# Substitutions in a nanobody against a Listeria FeS cluster biogenesis protein

The surface this nanobody covered was made of loops beside a short helical stretch, with exposed leucines and tyrosines set among several aspartates. It belonged to an FeS cluster biogenesis domain-containing protein from Listeria.

Target sequence: MRIEVSKEAAEKILNKKPDGAKLILNLNDGAGKFSDLAGSCSLDLAFDLVFVDSDEDLHEYTAEVDSDIGTFYMKPYSLDYLDQENHLRVSSMGMLVLSGTYSGIISGNVPVKDKTTMTKH

Starting nanobody: QVQLQESGGGLVQAGGSLRLSCAAAGRTDSISMMGWFRQAPGKEREFVGTMSLVRGTLYYADSVKGRFIISRDNAKNTVYLQMNSLKPEDTAVYYCAAYTRDPVTGRLSVYWGQGTQVTVSS

Predicted complex (target, then binder):
């Protein structure tokens, strides 16, 4: 299982990523350390891309998916949404889009969130 | 919309067993995955186990592997959590979740039940 990251998506991500940070591809469903949506009995889901410190305890994010820009850490059950070949690209509107070769669009807007200690400044 | 109702919680001694049920109603044809999560006081909601209804894949948290078994009733849109060899650390509110994928738009959603209390006494 792999995520191919387009050149444009890689530039957009790495321009924002602190050196040494780990990449979390998070199904933002209200469960787990890096999920921040809560409160409604139904939630529209998206994957978000979260930067965390290299020494962060990733407890529930134990699945590893290889990519052109390094390892994406994921909640194991969220792999059910991925194909064997997936793509992270930039749309005409400038949004990161996650898609699978067979599934099509998985998340039409993948927000980038920085949860490293550098954001405390 | 999907509505979820958990049942089967209660008080049980350590080493005992309980079986939780989650009945789904509403637009159940869009459900692609169902599962169980739990939340103890002062802790975040944590993954227990899920069943993919599309791929047939089972995922379990390491803390429950070999003790908890997810199953489904094919006729009733109901999933179960068989909890065996219960420990005091399993004490929590247990929530059912249903994950949906719209077959036309691909939109992903999650629906949560209101929870059922499981208390394991030592």
């Amino acid at each position: 299982m792999r995520i191919e990251v387009s050149k444009e998506a890689a530039e957009k991500i790495l321009n924002k990523k602190p050196d040494g940070a780990k990449l979390i591809l998070n199904l933002n469903d209200g469960a787990g350390k890096f999920s921040d949506l809560a409160g409604s009995c139904s939630l529209d889901l998206a994957f978000d891309l979260v930067f965390v410190d290299s020494d962060e305890d990733l407890h529930e994010y134990t699945a590893e998916v290889d990519s052109d820009i390094g390892t994406f850490y994921m909640k194991p059950y969220s792999l059910d949404y991925l194909d064997q070949e997936n793509h992270l690209r930039v749309s005409s509107m400038g949004m990161l889009v996650l898609s699978g070769t067979y599934s099509g669009i998985i998340s039409g807007n993948v927000p980038v969130k920085d949860k490293t200690t550098m954001t405390k400044h | 919309q999907v509505q979820l109702q958990e049942s089967g919680g209660g008080l049980v001694q350590a080493g005992g067993s309980l079986r939780l049920s989650c009945a789904a109603a509403g637009r159940t044809d869009s459900i692609s995955m169902m599962g169980w999560f739990r939340q103890a006081p002062g802790k975040e909601r944590e993954f227990v186990g899920t069943m993919s209804l599309v791929r047939g894949t089972l995922y379990y948290a390491d803390s429950v592997k070999g003790r908890f078994i997810i199953s489904r009733d094919n006729a009733k849109n109901t999933v179960y959590l068989q909890m065996n060899s219960l420990k005091p650390e399993d004490t929590a509110v247990y929530y059912c979740a249903a994950y949906t994928r719209d077959p036309v738009t691909g939109r992903l959603s999650v629906y949560w039940g209101q929870g059922t209390q499981v208390t394991v006494s030592s």

Every structure and binding outcome here came from computation, and none was measured in an experiment. Residues are numbered sequentially along each chain, without an antibody numbering scheme.

In the starting model, the binder's CDR3 lay along the target loop from Cys41 to Leu45. Framework, CDR1 and CDR2 side chains gathered around target Tyr77, and CDR2 also reached target Asp80. Each candidate was made from, and compared with, the best design so far, called the incumbent.

## 1. Valine 104 to glutamate, leucine 108 to asparagine

Changing valine 104 to glutamate and leucine 108 to asparagine, both in CDR3, improved predicted binding. Position 104 made no lasting contact in either form. Asn108 preserved leucine's backbone hydrogen bond with target Leu45 and its packing against Leu45 and Tyr81, and added a hydrogen bond to the backbone of target Ile106. An amide can make that bond where a hydrocarbon cannot, which plausibly explained the gain, though neither substitution was tried alone. Both were carried forward.

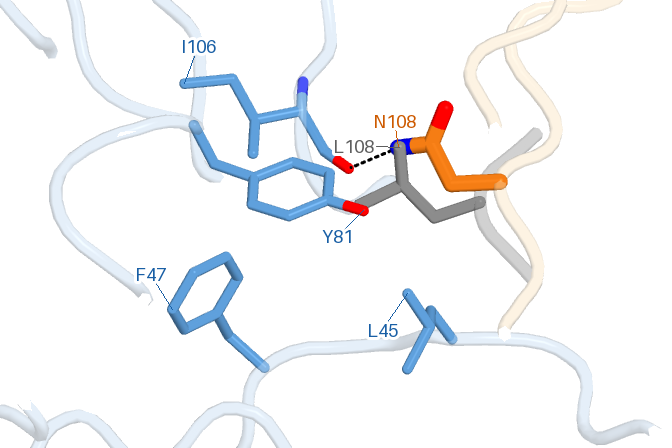
Leucine 108 to asparagine, with the old side chain in gray, the new one in orange, and target Leu45, Phe47, Tyr81 and Ile106 in blue. Only one of the repeated predictions is pictured each time, with dashes for its possible hydrogen bonds; the discussion ignores those that don't recur across predictions.

## 2. Tyrosine 99 to phenylalanine

Taking tyrosine 99 to phenylalanine in CDR3 left predicted binding essentially unchanged. The ring still lay against target Leu27, Asp29, Leu45, Tyr77 and Tyr81, but the hydrogen bond to Asp29 went with the hydroxyl. That bond apparently offered little net benefit. The incumbent stayed.

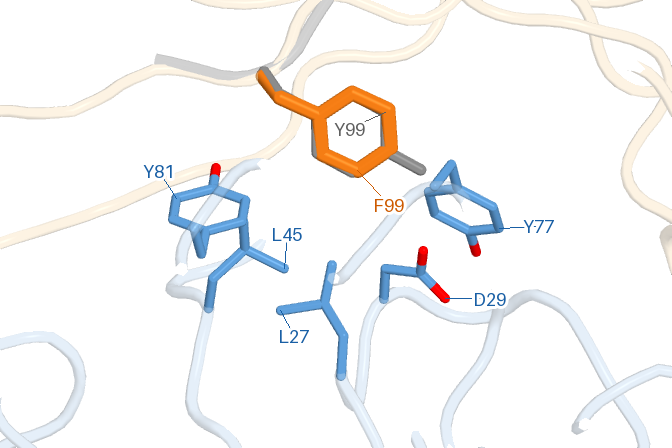
Tyrosine 99 to phenylalanine among target Leu27, Asp29, Leu45, Tyr77 and Tyr81.

## 3. Asparagine 108 to leucine, valine 110 to alanine

With asparagine 108 returned to leucine and valine 110 changed to alanine, computed binding went down. The hydrogen bond to target Ile106 disappeared, and Ala110 touched only target Leu45, whereas valine had also reached Asp29. Either the missing bond or the thinner packing could have been responsible, and the pair was dropped.

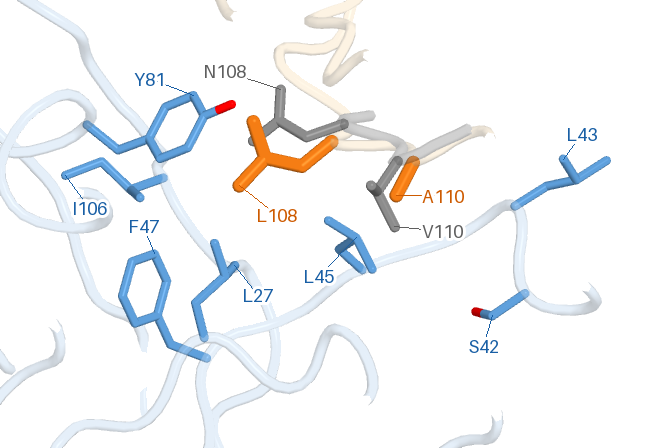
Asparagine 108 to leucine and valine 110 to alanine, near target Leu43, Leu45, Tyr81 and Ile106.

## 4. Tyrosine 99 to glycine, arginine 101 to tyrosine

Combining tyrosine 99 to glycine with arginine 101 to tyrosine gave a far poorer predicted binder. It could not be placed reliably on the target, so only the old contacts offered clues. Glycine removed the ring that had sat among the target's leucines and tyrosines, probably leaving a gap. The replaced Arg101 had hydrogen-bonded to target Ser103 and the backbone of Asp80 and Tyr81, so its loss may also have mattered.

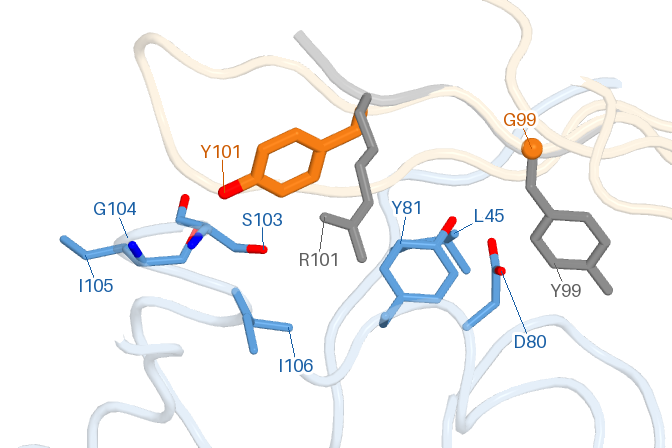
Tyrosine 99 to glycine and arginine 101 to tyrosine, laid onto the earlier pose beside target Leu45, Asp80, Tyr81 and Ser103.

## 5. Serine 109 to glycine

The substitution of serine 109 to glycine was predicted to stabilize the complex. Serine had rested on target Leu43, while glycine only grazed Ser42, Leu43 and Leu45. Nearby, binder Trp112 gained packing and a backbone hydrogen bond with target Ser40, although some CDR3 contacts with target Tyr81 were lost. Glycine's backbone freedom may have let the chain settle more comfortably along the target loop. This candidate became the incumbent.

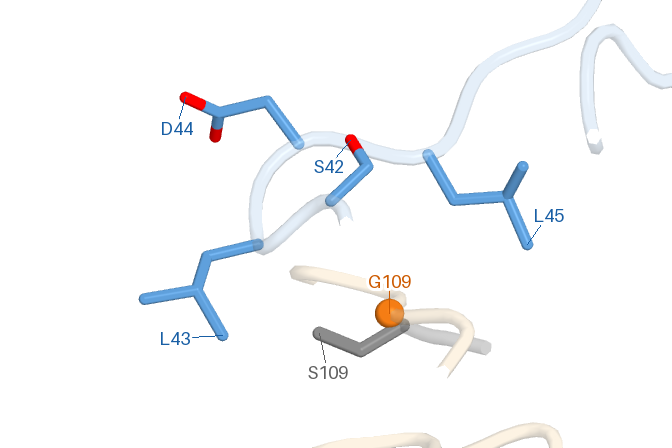
Serine 109 to glycine alongside target Ser42, Leu43, Asp44 and Leu45.

## 6. Tyrosine 99 to proline, asparagine 108 to serine

Changing tyrosine 99 to proline and asparagine 108 to serine sharply reduced predicted binding, and no trustworthy binding geometry emerged. Proline restricts the backbone and probably could not replace the aromatic packing on target Leu27, Asp29 and Leu45. Serine may also have been too short to reach target Ile106.

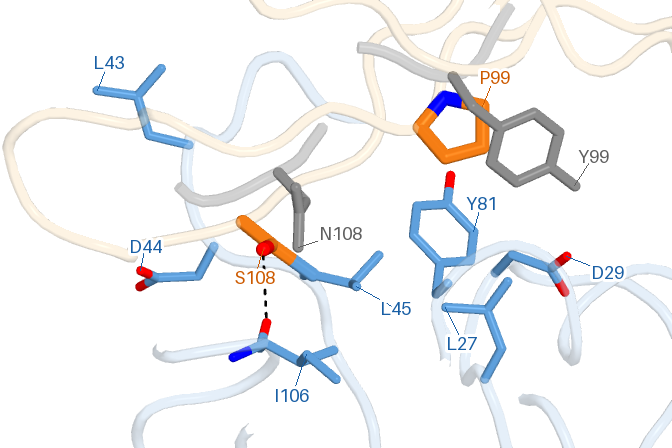
Tyrosine 99 to proline and asparagine 108 to serine, with target Leu27, Asp29, Leu45, Tyr81 and Ile106.

## 7. Threonine 50 to methionine

In CDR2, threonine 50 to methionine was predicted to be harmless. Both side chains leaned on target Tyr77. Gains elsewhere, including a hydrogen bond from binder Tyr59 to target Asp80, may have balanced lost bonds to the backbone of target Gly32 and Asp29. Threonine was retained.

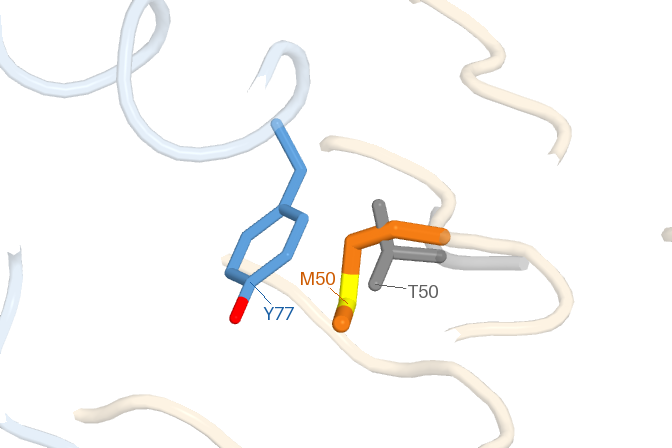
Threonine 50 to methionine next to target Tyr77.

## 8. Proline 103 to arginine

Switching proline 103 to arginine in CDR3 made no appreciable difference to computed binding. Proline had no persistent contact, and arginine merely brushed target Ser103 and Ile105 without forming a salt bridge. The substitution was not kept.

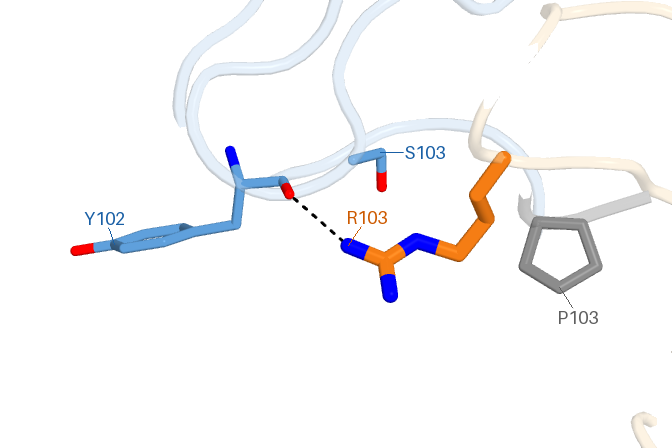
Proline 103 to arginine near target Tyr102 and Ser103.

## 9. Aspartate 29 to phenylalanine, glutamate 104 to valine

Changing the binder's aspartate 29 to phenylalanine in CDR1 and glutamate 104 to valine left predicted binding about level, so the incumbent stood. Neither position engaged the target steadily before or after. Reverting 104 at no apparent cost suggested that Asn108 had supplied the gain in candidate 1.

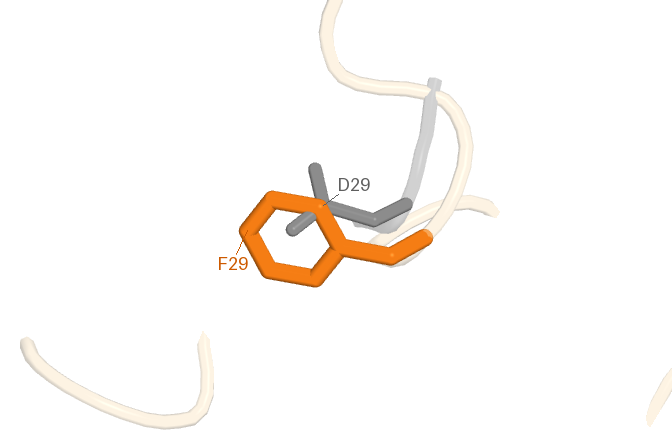
Binder aspartate 29 to phenylalanine, with no target residue close enough to draw.

## 10. Methionine 33 to tyrosine, arginine 101 to phenylalanine

Together, methionine 33 to tyrosine and arginine 101 to phenylalanine were predicted to destabilize the complex severely, leaving no dependable model of it. In the incumbent, Met33 of CDR1 had lain against target Asp80, and Arg101 had only skimmed target Tyr81. A rigid ring may have fitted badly where flexible methionine sat, or losing a positive charge near this acidic surface may have hurt.

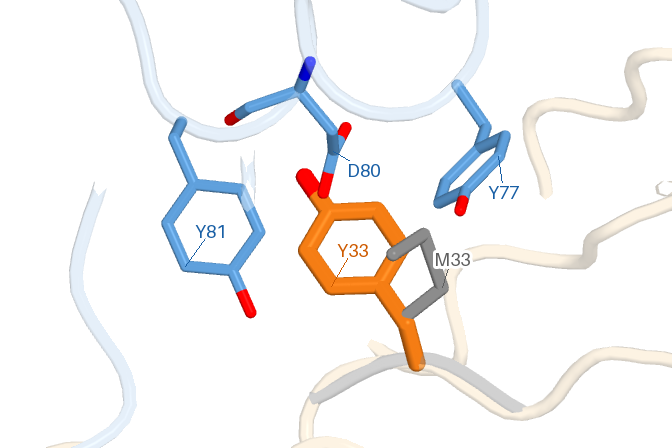
Methionine 33 to tyrosine, superimposed on the earlier pose with target Tyr77, Asp80 and Tyr81.

## 11. Aspartate 29 to phenylalanine, serine 30 to isoleucine

The CDR1 pair of aspartate 29 to phenylalanine and serine 30 to isoleucine was predicted to be harmless. Neither position held a contact in either version, so the added hydrophobic surface seemingly had nothing to bury against. Neither change was adopted.

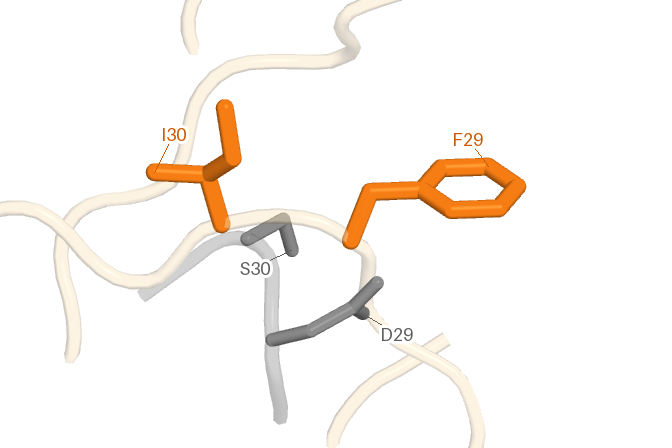
Binder aspartate 29 to phenylalanine and serine 30 to isoleucine, with no target residue near enough to show.

## 12. Leucine 53 to phenylalanine, tyrosine 99 to phenylalanine

Pairing leucine 53 to phenylalanine in CDR2 with tyrosine 99 to phenylalanine produced a better predicted binder, which became the incumbent. Phe99 gave up the hydrogen bond to target Asp29, kept its packing there and on Leu27 and Leu45, and picked up Tyr77. Binder Arg55 and Tyr59 now pressed against target Asp80, with Tyr59 also hydrogen-bonding to it, while binder Trp112 lost bonds to target Asp29 and Ser40.

Position 53 had no steady contact with either side chain, and Phe99 alone had been neutral on an earlier incumbent. An indirect adjustment of CDR2 was one possible explanation, but the credit could not be divided.

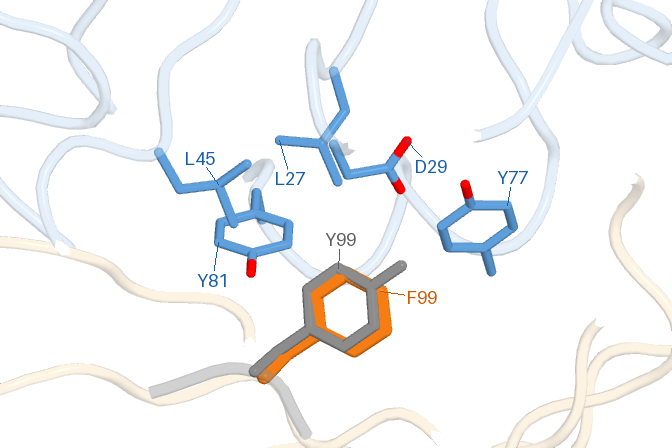
Tyrosine 99 to phenylalanine, surrounded by target Leu27, Asp29, Leu45, Tyr77 and Tyr81.

## 13. Valine 110 to tyrosine

Enlarging valine 110 to tyrosine sent computed binding down. Tyrosine kept the packing on target Asp29 and Leu45 and the backbone bond with Ser42, and added packing against Cys41 and Ser42. The contacts did not explain the decline, though the ring may have crowded the loop.

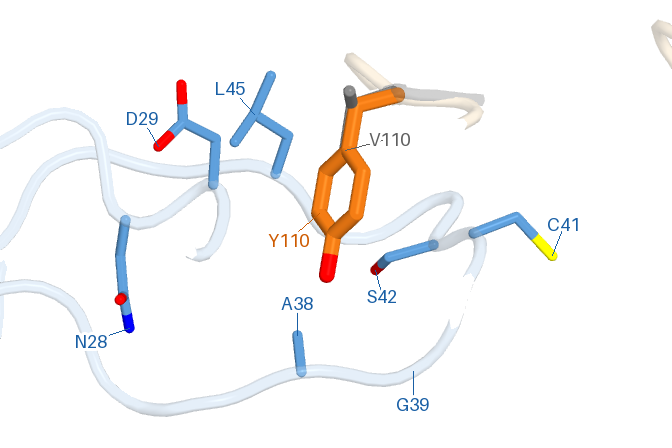
Valine 110 to tyrosine beside target Asp29, Cys41, Ser42 and Leu45.

## 14. Arginine 55 to glutamine, glycine 109 to asparagine

Changing arginine 55 to glutamine and glycine 109 to asparagine was predicted to be harmful. Arg55 of CDR2 had formed a salt bridge with target Asp80 and hydrogen bonds to the backbone of Asp80 and Leu82. The shorter, neutral glutamine scarcely reached them, and binder Tyr59 also let go of Asp80. Asn109 gained hydrogen bonds to target Asp44 and the Leu43 backbone, but these apparently did not make up for losing the arginine, the glycine or both.

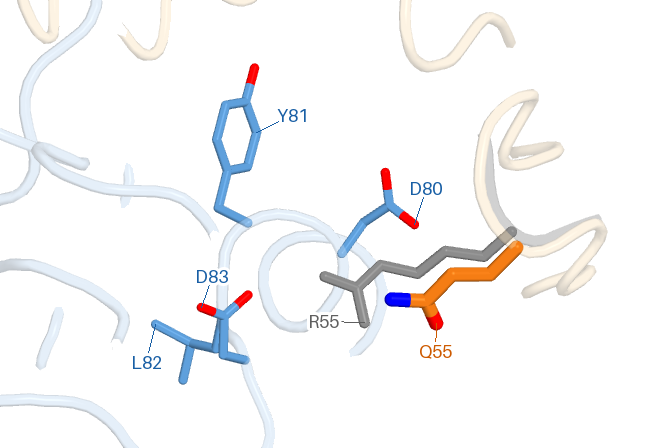
Arginine 55 to glutamine near target Asp80, Tyr81, Leu82 and Asp83.

## 15. Methionine 33 to isoleucine, glycine 109 to proline

With methionine 33 changed to isoleucine and glycine 109 to proline, predicted binding was greatly reduced. The nanobody shifted on the target. Ile33 still met target Asp80 but no longer Tyr77, Pro109 made only glancing contact with target Leu43, and binder Arg55 and Tyr59 lost hydrogen bonds to target Asp80. Branching at 33 or a stiffened backbone at 109 could each have caused the shift.

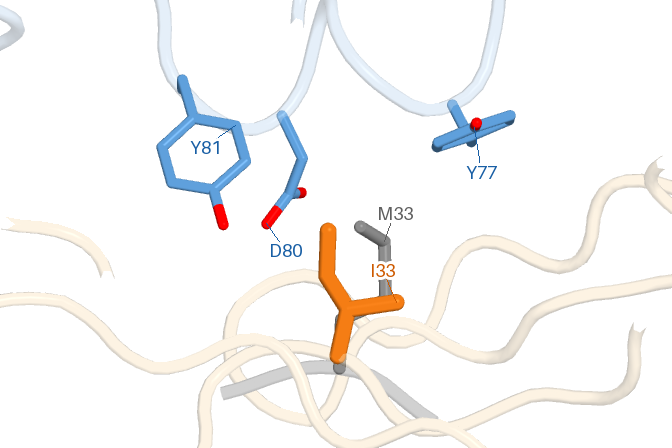
Methionine 33 to isoleucine with target Tyr77, Asp80 and Tyr81.

## 16. Phenylalanine 99 to valine

Changing phenylalanine 99 to valine made computed binding fall steeply, and the nanobody had no reliable placement. Valine is hydrophobic but was probably too small to span target Leu27, Asp29, Leu45 and Tyr77 as the ring had. This substitution isolated position 99, and suggested that losing the ring had contributed in candidates 4 and 6 too.

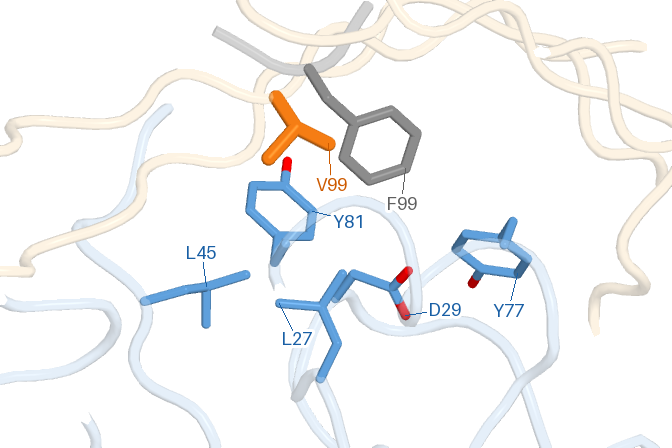
Phenylalanine 99 to valine among target Leu27, Asp29, Leu45, Tyr77 and Tyr81.

## 17. Arginine 107 to tyrosine, glycine 109 to asparagine

Arginine 107 to tyrosine with glycine 109 to asparagine yielded a poorer predicted binder. The salt bridge from Arg107 to target Asp44 vanished, and tyrosine found no lasting partner. Asn109 bonded to the backbone of target Leu43, but binder Val110 lost its backbone bond with target Ser42, and binder Tyr59 its hold on target Asp80. Candidate 14 shared those last losses, so Asn109 may have contributed alongside the missing charge.

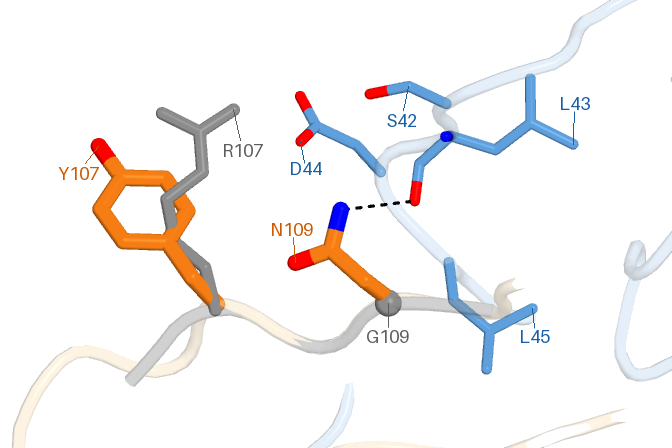
Arginine 107 to tyrosine and glycine 109 to asparagine along target Ser42, Leu43, Asp44 and Leu45.

## What the predictions favored

The best design was candidate 12, a far better predicted binder than the start. It carried leucine 53 to phenylalanine, tyrosine 99 to phenylalanine, valine 104 to glutamate, leucine 108 to asparagine and serine 109 to glycine.

Final sequence: QVQLQESGGGLVQAGGSLRLSCAAAGRTDSISMMGWFRQAPGKEREFVGTMSFVRGTLYYADSVKGRFIISRDNAKNTVYLQMNSLKPEDTAVYYCAAFTRDPETGRNGVYWGQGTQVTVSS

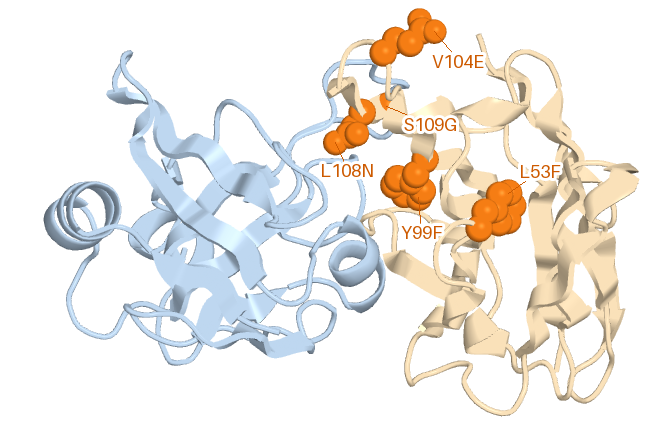
The whole final complex, with the target in pale blue, the binder in pale orange and the side chains that differ from the start as orange spheres.

The clearest predicted preference was an aromatic ring at binder position 99, against target Leu27, Leu45 and Tyr77, with the hydroxyl optional. Along the target loop, the predictions favored flexible glycine at binder 109, compact valine at 110 and probably asparagine at 108, whose amide reached the target backbone. Binder Met33, Phe37, Phe47, Thr50 and Tyr59 enclosed target Tyr77, while binder Arg55 and Arg101 paired with target Asp80, and Arg107 with target Asp44. Those arginines and Met33 looked worth keeping, although they were only replaced alongside other substitutions.

Changes at binder 29, 30, 103 and 104 appeared to offer little. The predictions argued against removing the ring at 99 or placing a bulky one at 110 and, less certainly, against stiffening 109 or removing the positive charges that faced the target's aspartates.